# Fitting a nanobody to hydroxymyristoyl-ACP dehydratase

A binder at this site had to cover nonpolar side chains on a helix and a strand while accommodating the acidic groups and exposed backbone beside them. The target was hydroxymyristoyl-ACP dehydratase from Gammaproteobacteria, and the binder was a nanobody. Every structure and outcome described here came from a model's prediction, and none from an experiment.

Target sequence: MHTHRSPAPMPPIADLLPHNAPMVLVDSIIRWDEQSIHCQSRSHLQRDNPLRDAGMLSVFAGVEYAAQAMAAHARLLLSDTTDARPRKGFIAVASKLAAHVDTLDSIAGSLHIEARMLAHNADSSLYAFTLSTGDQTLLTGQLTAVTISDEGADL

Starting nanobody: QVQLVESGGGLVQPGGSLRLSCAASGFTSSIALVAWFRQAPGKEREGVSWLLTGGGLTTYVDSVKDRFTISRHNANNTVYLQMNMLKPEDTAIYYCAASRASVVLKGADEYAYWGQGTQVTVSS

Here is the predicted structure of the unmutated complex.
């Protein structure tokens, strides 16, 4: 019984991410609401995954998966408002990472990324995330996203 | 695949300055994060400063904030750590680390690429 599934049609996740990613790591959104998002992916099975190094895909690549889920969630929340002032960019910092495996190379099934917003304000948000496959937890942690404005905080 | 080489360490008096360099070679186009770590005698390796190459974001641990500046030179695949107002507690081997991830990673075990380190000694 899954009452949290998003209605169809859901926009392609590539349209929800910052542009120009040579690889969109997350395949699709299973469901989302105002506080959380659940995504899935099989891109860890691709030999040309951009996070793969010397043939190995570290479990810590899961942080990039979580960051893409969080970015998609933030975009979906913006599309629900009438005051949709676009933000220029996002910077993510990972904390409290706990790895339960060393690599994603032995994972044959789909990855599931669940992210829940714990706190937010105008310029930042904090998410807890879990990367899993089936009933197996692979990586957990937190991501802090900080929004950068046009006013020259960049450079 | 990616090779990192640190330089610029040495012996300096308290209050002095040093500039460390981290030169990257090999398949460097996919590097999205460069960090400096240090390991003081008898302590674990700890992160000091981080630079995201795509947006230029920098961040620092509190103990070096306002004294250290991480920067990148556009033309030569080199990241620098300018260290000012050096204190004896800054004495450590400094390591450059890099990752393909575009998210700041604070733990040393989260990085795939490392240099060999450069010694910084601040003697009173």
């Amino acid at each position: 019984m899954h009452t949290h599934r998003s209605p169809a049609p859901m926009p392609p996740i590539a349209d929800l991410l910052p542009h120009n990613a040579p690889m969109v790591l997350v395949d699709s959104i299973i469901r989302w609401d105002e506080q959380s998002i659940h995504c899935q992916s099989r891109s860890h099975l691709q030999r040309d995954n951009p996070l793969r190094d010397a043939g190995m895909l570290s479990v810590f690549a899961g942080v990039e998966y979580a960051a893409q889920a969080m970015a998609a969630h933030a975009r979906l929340l913006l599309s629900d408002t009438t005051d949709a002032r676009p933000r220029k960019g996002f910077i993510a910092v990972a904390s409290k990472l706990a790895a339960h495996v060393d690599t994603l190379d032995s994972i044959a099934g789909s990855l599931h990324i669940e992210a829940r917003m714990l706190a937010h304000n105008a310029d930042s948000s904090l998410y807890a995330f879990t990367l899993s496959t089936g009933d197996q937890t692979l990586l957990t942690g937190q991501l802090t996203a900080v929004t950068i404005s046009d006013e020259g905080a960049d450079l | 695949q990616v090779q990192l080489v640190e330089s610029g360490g040495g012996l300096v008096q308290p209050g002095g300055s040093l500039r460390l360099s981290c030169a990257a070679s090999g398949f460097t186009s996919s590097i999205a994060l460069v960090a400096w770590f240090r390991q003081a005698p008898g302590k674990e390796r700890e992160g000091v400063s981080w630079l995201l190459t795509g947006g230029g974001l920098t961040t620092y641990v509190d103990s070096v904030k306002d004294r250290f500046t991480i920067s990148r030179h556009n033309a030569n695949n080199t990241v620098y750590l300018q260290m000012n107002m050096l204190k004896p507690e800054d004495t450590a081997i400094y390591y450059c680390a890099a990752s393909r991830a575009s998210v700041v990673l604070k733990g040393a075990d989260e990085y795939a690429y490392w240099g060999q380190g450069t010694q910084v000694t601040v003697s009173s």

Numbering runs sequentially along each chain, without an antibody scheme. Residues belong to the nanobody unless marked as the target's.

CDR3 supplied most of the starting interface. V104 paired its backbone with target A92 and A94, V103 nestled between that strand and target V63, and S102 hydrogen-bonded to target E64. From CDR2, L52 and L57 leaned against target I91. Each variant was compared with the parent sequence, the best design up to that point.

## 1. A101V + L105W

The CDR3 pair A101V + L105W was predicted to weaken binding. Valine firmed up alanine's marginal contact with target L51 and E64, but tryptophan left target V63, where leucine had rested, for target L97. Y113 also stopped lying against target D53. The indole may have been too bulky for leucine's place, though the two replacements were not separated.

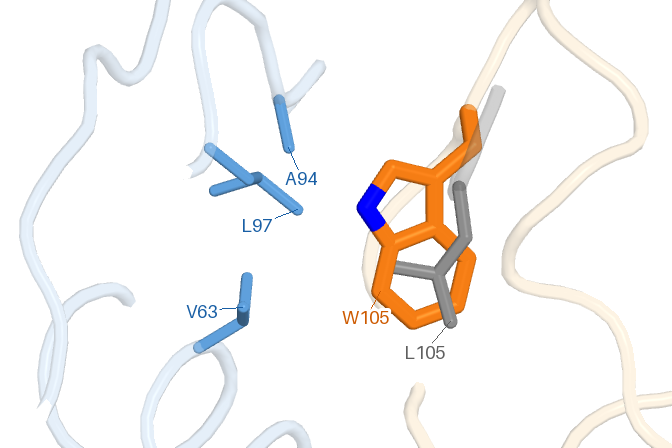
L105W near target V63, A94 and L97, with the old side chain in gray, the new one in orange and target residues in blue. Each close-up shows one of several predicted models, with close polar atoms joined by dashes; only those that persist from model to model count as bonds in the text.

## 2. S102A + L105F

S102A + L105F was predicted to be very harmful. Phenylalanine kept target V63 and reached target A94 and L97 as well. Alanine retained the backbone hydrogen bond to target E64 but had no hydroxyl to offer it. Leaving that carboxylate less well satisfied could have outweighed the extra nonpolar contact, or the ring itself may have fitted poorly.

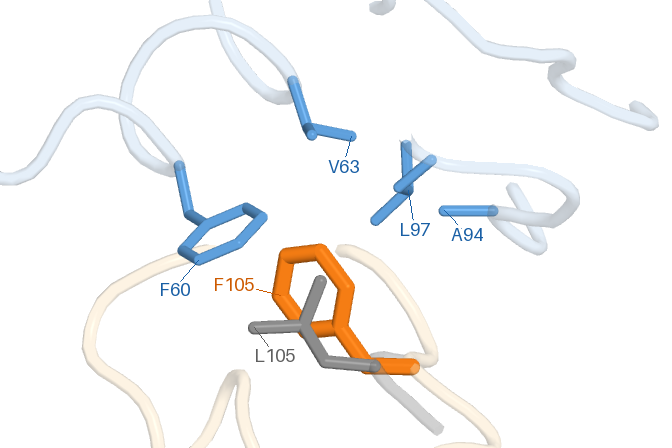
L105F with target F60, V63, A94 and L97.

## 3. S30R + R100L

S30R + R100L was predicted to strengthen binding, and it became the parent sequence. Position 30, in CDR1, had no persistent target contact as either serine or arginine. In CDR3, leucine preserved the contact with target L51 while giving up the salt bridge to target D53. That ion pair was evidently dispensable, and a nonpolar partner may have suited the target's leucine better, but the credit could not be assigned to one replacement.

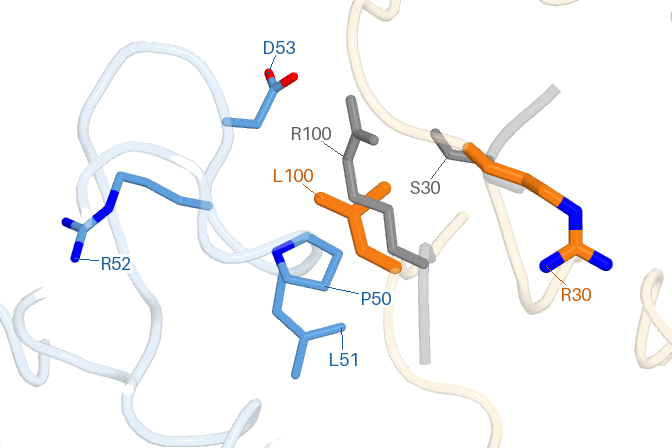
R100L and S30R with target P50, L51, R52 and D53.

## 4. K106R

The CDR3 replacement K106R was predicted to be harmless but no improvement, so lysine stayed. Both residues lay against target V93, suggesting that either flexible, basic side chain could serve. A new salt bridge between framework K65 and target D154 brought no evident benefit.

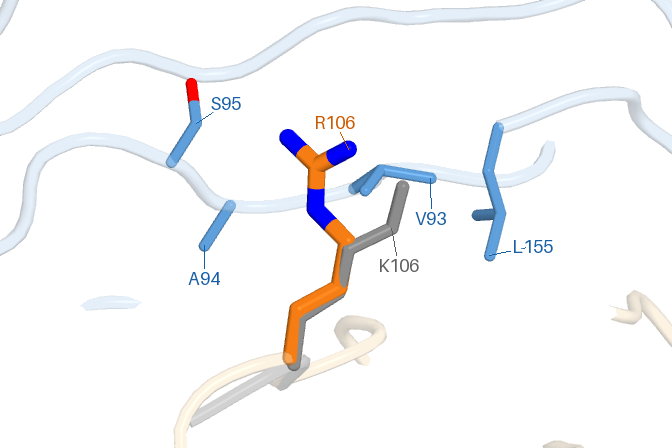
K106R with target V93, A94, S95 and L155.

## 5. V104I + E110I

With V104I + E110I, both in CDR3, binding was predicted to weaken sharply. I104 kept valine's backbone pairing and its contact with target V93. I110 still touched target F60 but, unlike glutamate, missed target L97. The nanobody shifted, separating L57, L105 and K106 from target I148, V63 and V93, respectively. Since the contacts at 104 survived, the branched residue at 110 was the likelier cause.

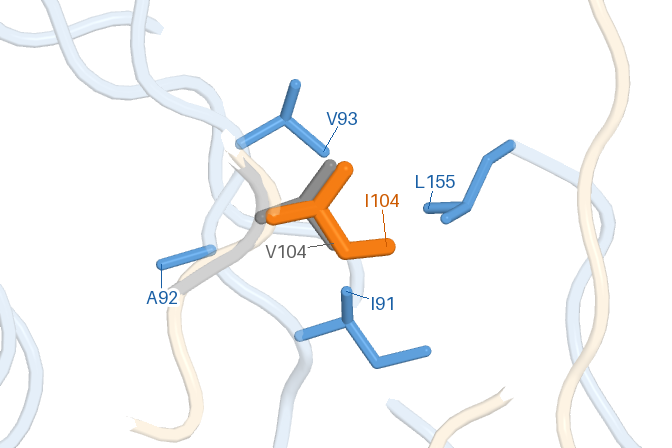
V104I with target I91, A92, V93 and L155.

## 6. L57F + A101E

L57F + A101E was predicted to do great harm. The model could no longer place the nanobody reliably, so the new contacts were unknown. In the parent sequence, L57 met target I91 and I148, while A101 grazed target L51, V63 and E64. A carboxylate at 101 would have faced nonpolar groups and a like charge, a plausible problem, although the larger ring at 57 might also have contributed.

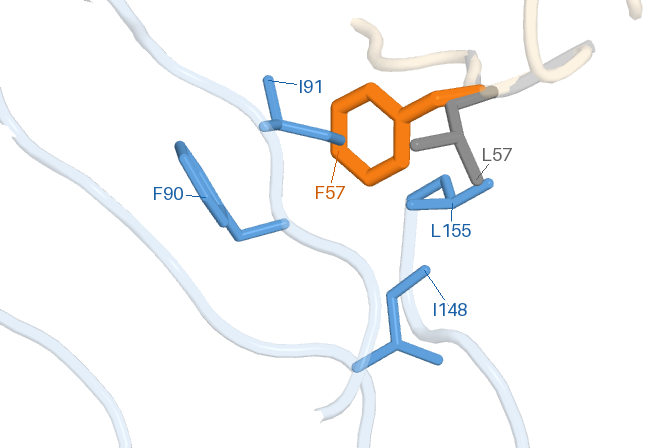
L57F, with the variant superimposed on the earlier design's pose, near target F90, I91, I148 and L155.

## 7. L100W + V103Y

L100W + V103Y was predicted to weaken binding severely, and no dependable binding mode emerged. L100 had lain beside target L51, and V103 had been enclosed by target V63, A92, V93 and A94. That recess probably had little room for tyrosine, though tryptophan could have added crowding of its own.

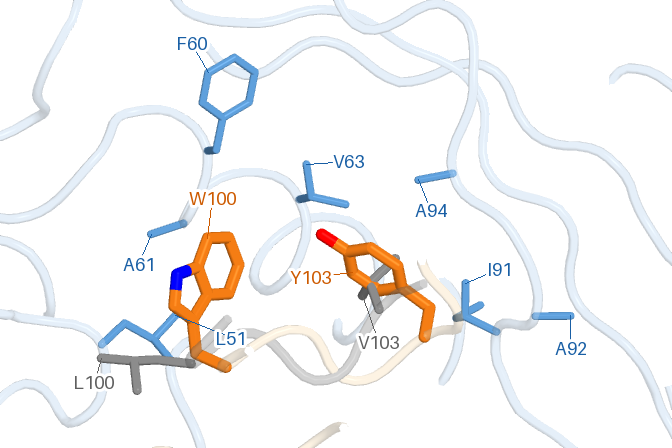
V103Y and L100W with target L51, F60, A61, V63, I91, A92 and A94.

## 8. S102Y

On its own, S102Y was predicted to be very harmful. Tyrosine kept the backbone hydrogen bond to target E64 and laid its ring against target M23 and E64, but serine's side-chain hydrogen bond disappeared. K65 again paired with target D154, without rescuing the variant. Together with the earlier alanine variant, this suggested that the target's glutamate needed a hydroxyl held close to the nanobody backbone.

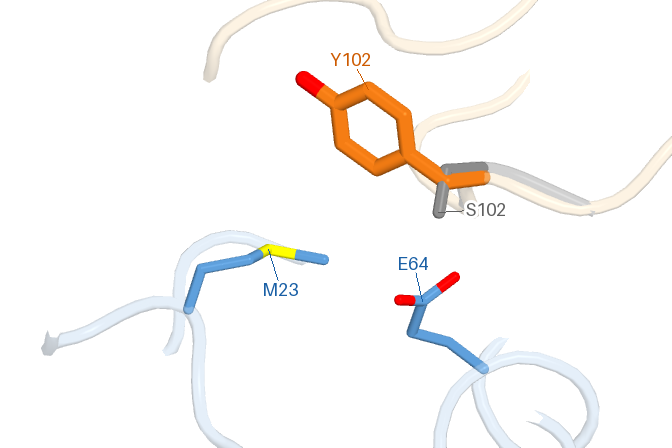
S102Y with target M23 and E64.

## 9. K106F

A large loss of binding strength was predicted for K106F. Phenylalanine touched target V93 as lysine had, yet the nanobody moved and L57 lost target I148. The local contacts did not explain so great a penalty. Given that arginine was tolerated, flexibility or positive charge may have mattered here.

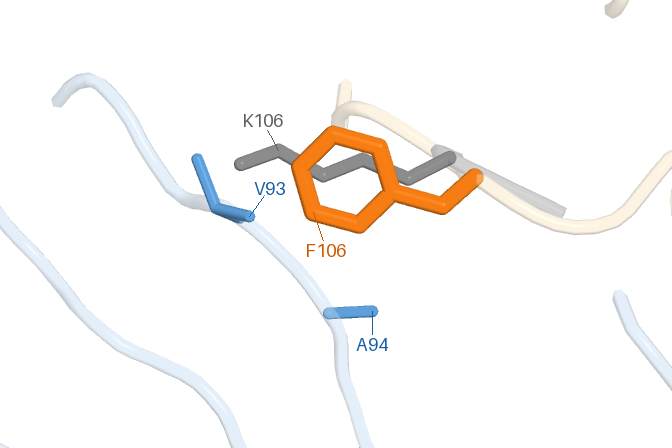
K106F with target V93 and A94.

## 10. T28R + V103H

T28R + V103H was predicted to weaken binding greatly, leaving the nanobody's position uncertain. In the parent sequence, T28 of CDR1 hydrogen-bonded to target D53 and V103 filled the recess between the target's helix and strand. A polar imidazole seemed a poor match for that nonpolar space, but removing the threonine could also have been costly.

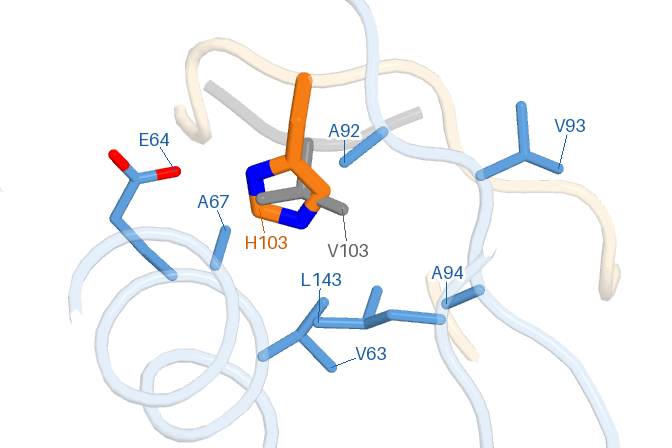
V103H with target V63, E64, A67, A92, V93, A94 and L143.

## 11. L100Y + E110I

The combination L100Y + E110I was also predicted to be very harmful, and the model found no convincing arrangement of the complex. The replacements altered the residues covering target L51 on one side and target F60 and L97 on the other. Each change echoed an earlier poor variant, one with an aromatic at 100 and one with isoleucine at 110, so either could have been responsible.

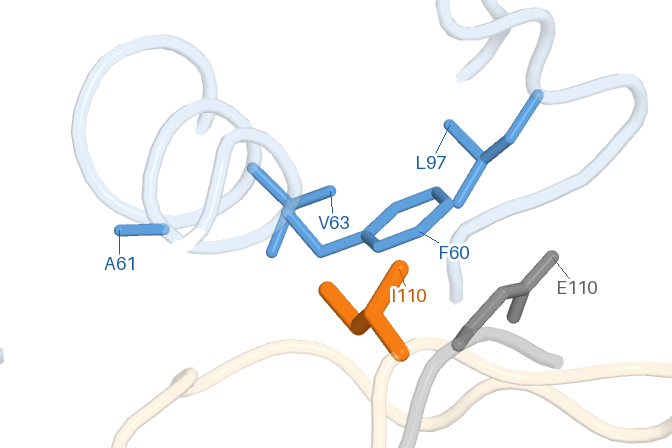
E110I, with the variant overlaid on the earlier design's pose, near target F60, A61, V63 and L97.

## 12. S29F

S29F, in CDR1, was predicted to leave binding essentially unchanged and was not kept. Serine's hydrogen bond to the backbone of target R52 was lost, and phenylalanine found no lasting partner. R30 gained a hydrogen bond to the backbone of target P50, which may have compensated.

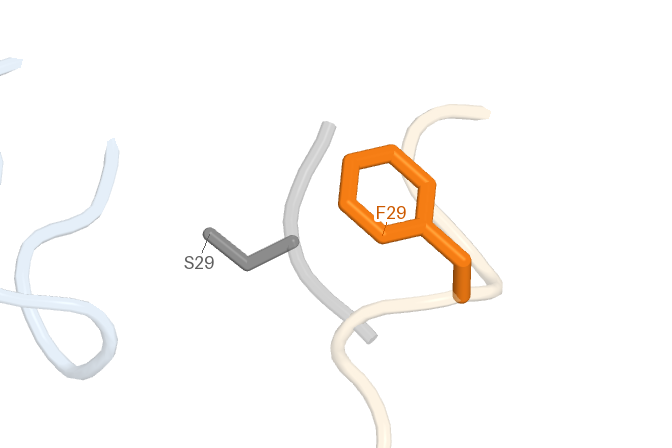
S29F, with the old binder laid onto the new pose and no target residue close enough to be drawn.

## 13. S29K

S29K was predicted to be helpful and was carried forward. Where serine had bonded only to the backbone of target R52, lysine also reached the backbone of target N49 and lay along target P50. Its length and terminal amine probably let it donate to the loop's carbonyls while its methylenes covered the proline. As a lone replacement, it could take the credit.

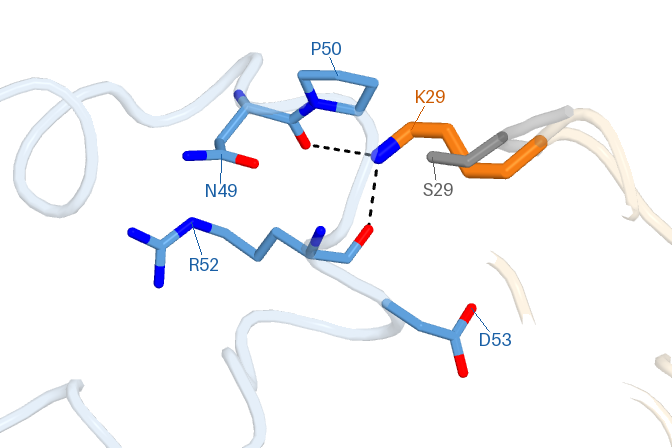
S29K with target N49, P50, R52 and D53.

## 14. A101V + V104I

Binding was predicted to strengthen with A101V + V104I, and both entered the parent sequence. V101 made firm contact with target V63, which alanine had only brushed. I104 preserved the backbone bonds to target A92 and A94 and the contact with target V93. Modest growth seemed to improve the fit, though neither replacement was tested alone. Their success together pointed to L105W and E110I as the likelier liabilities in variants 1 and 5.

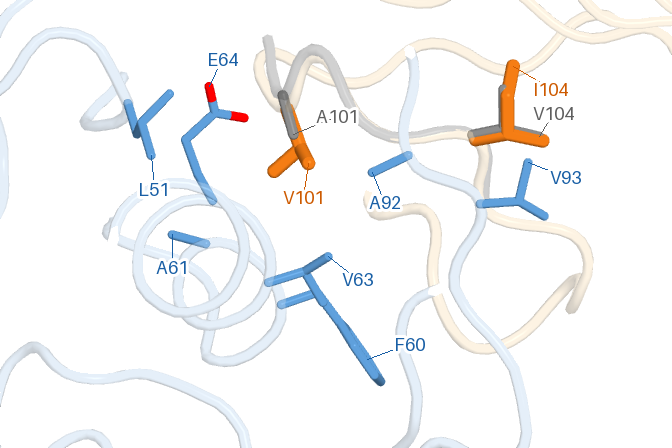
V104I and A101V with target L51, F60, A61, V63, E64, A92 and V93.

## 15. G56V

The CDR2 replacement G56V was predicted to be neutral, and glycine was retained. Neither residue engaged the target consistently, so the added side chain apparently had nothing to bury. K106 lost touch with target V93 at no clear net cost.

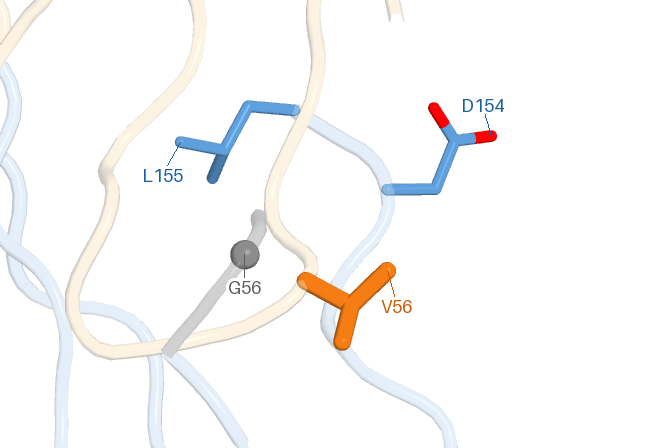
G56V with target D154 and L155.

## 16. I104Y

I104Y was predicted to weaken binding. Tyrosine maintained the backbone pairing and the contact with target V93 and extended to target I91, while K106 came away from that same valine. Losing that lysine contact had been tolerated in variant 15, so it was an incomplete explanation. A compact, β-branched residue may simply have suited this strand-like segment better.

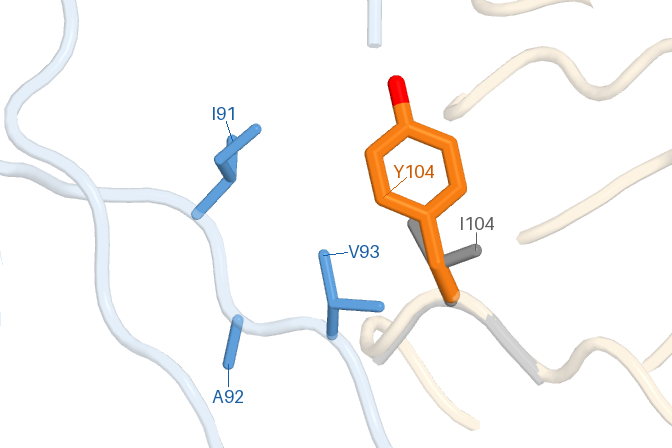
I104Y with target I91, A92 and V93.

## 17. E110R + A112M

For E110R + A112M in CDR3, the prediction was much weaker binding. Locally, both gained contacts: arginine kept target F60 and L97 and added a hydrogen bond to the latter's backbone, and methionine reached target M56 where alanine had made no regular contact. In CDR1, however, K29 lost its hold on target N49, P50 and R52, with R30 picking up only the last one's backbone. That loss, or the charge reversal at 110, may have outweighed the gains.

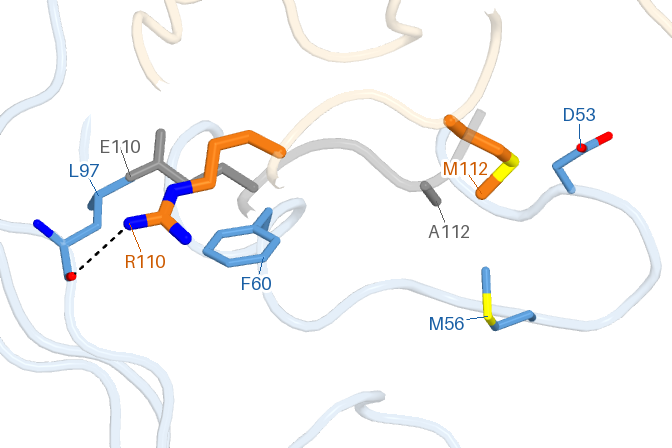
E110R and A112M with target D53, M56, F60 and L97.

## 18. L57V + V103M

L57V + V103M was predicted to be harmful. The shorter valine at 57 still met target I91. Methionine kept target V63 and A92 but exchanged target V93 and A94 for target E64, and L105 and K106 lost their contacts with target V63 and V93. The longer side chain probably unseated CDR3, though a contribution from L57V could not be excluded.

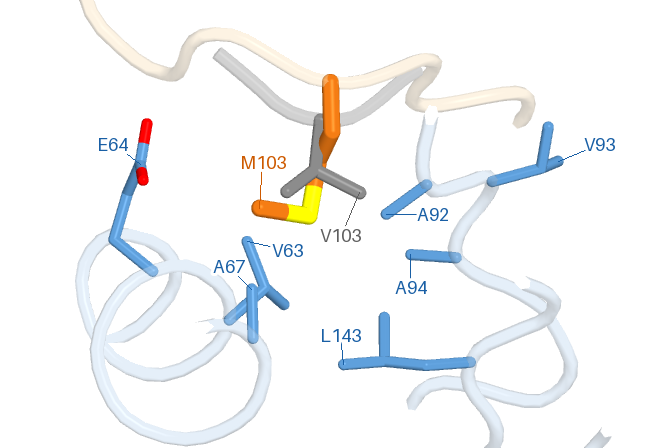
V103M with target V63, E64, A67, A92, V93, A94 and L143.

## The resulting design

The best design was variant 14, which carried S29K + S30R + R100L + A101V + V104I. It was predicted to bind far more strongly than the starting nanobody, and its interface was modelled with confidence.

Final nanobody: QVQLVESGGGLVQPGGSLRLSCAASGFTKRIALVAWFRQAPGKEREGVSWLLTGGGLTTYVDSVKDRFTISRHNANNTVYLQMNMLKPEDTAIYYCAASLVSVILKGADEYAYWGQGTQVTVSS

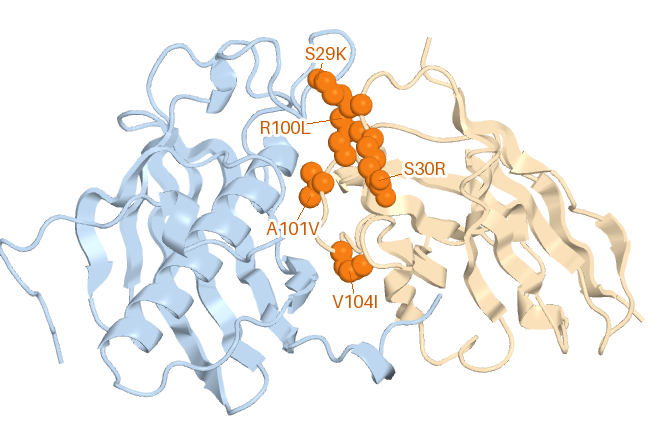
The whole final complex, with the target in pale blue, the binder in pale orange and the side chains that differ from the start as orange spheres.

## What this target wants from a binder

The predictions favored a compact, largely aliphatic CDR3 fitted between the target's helix and strand. Its core was leucine at 100 against target L51, valine at 101 and leucine at 105 against target V63, and valine at 103 in the recess. Isoleucine at 104 paired its backbone with target A92 and A94, while L52 and L57 covered target I91.

Polar residues had specific places. The predictions favored serine at 102 for target E64, lysine at 29 for the backbone of the target's N49–R52 loop, and lysine or arginine at 106 beside target V93. Glutamate at 110 was best left against target F60 and L97, although it was never replaced alone. T28 and Y113 supplied hydrogen bonds to target D53, which did not appear to need a salt bridge.

The main thing to avoid was a new aromatic ring at position 100 or anywhere from 102 to 106. Every such variant was predicted to bind more weakly, even when it added contacts, though only those at 102, 104 and 106 isolated the effect. An acid at 101 and a longer or polar residue at 103 were also suspect.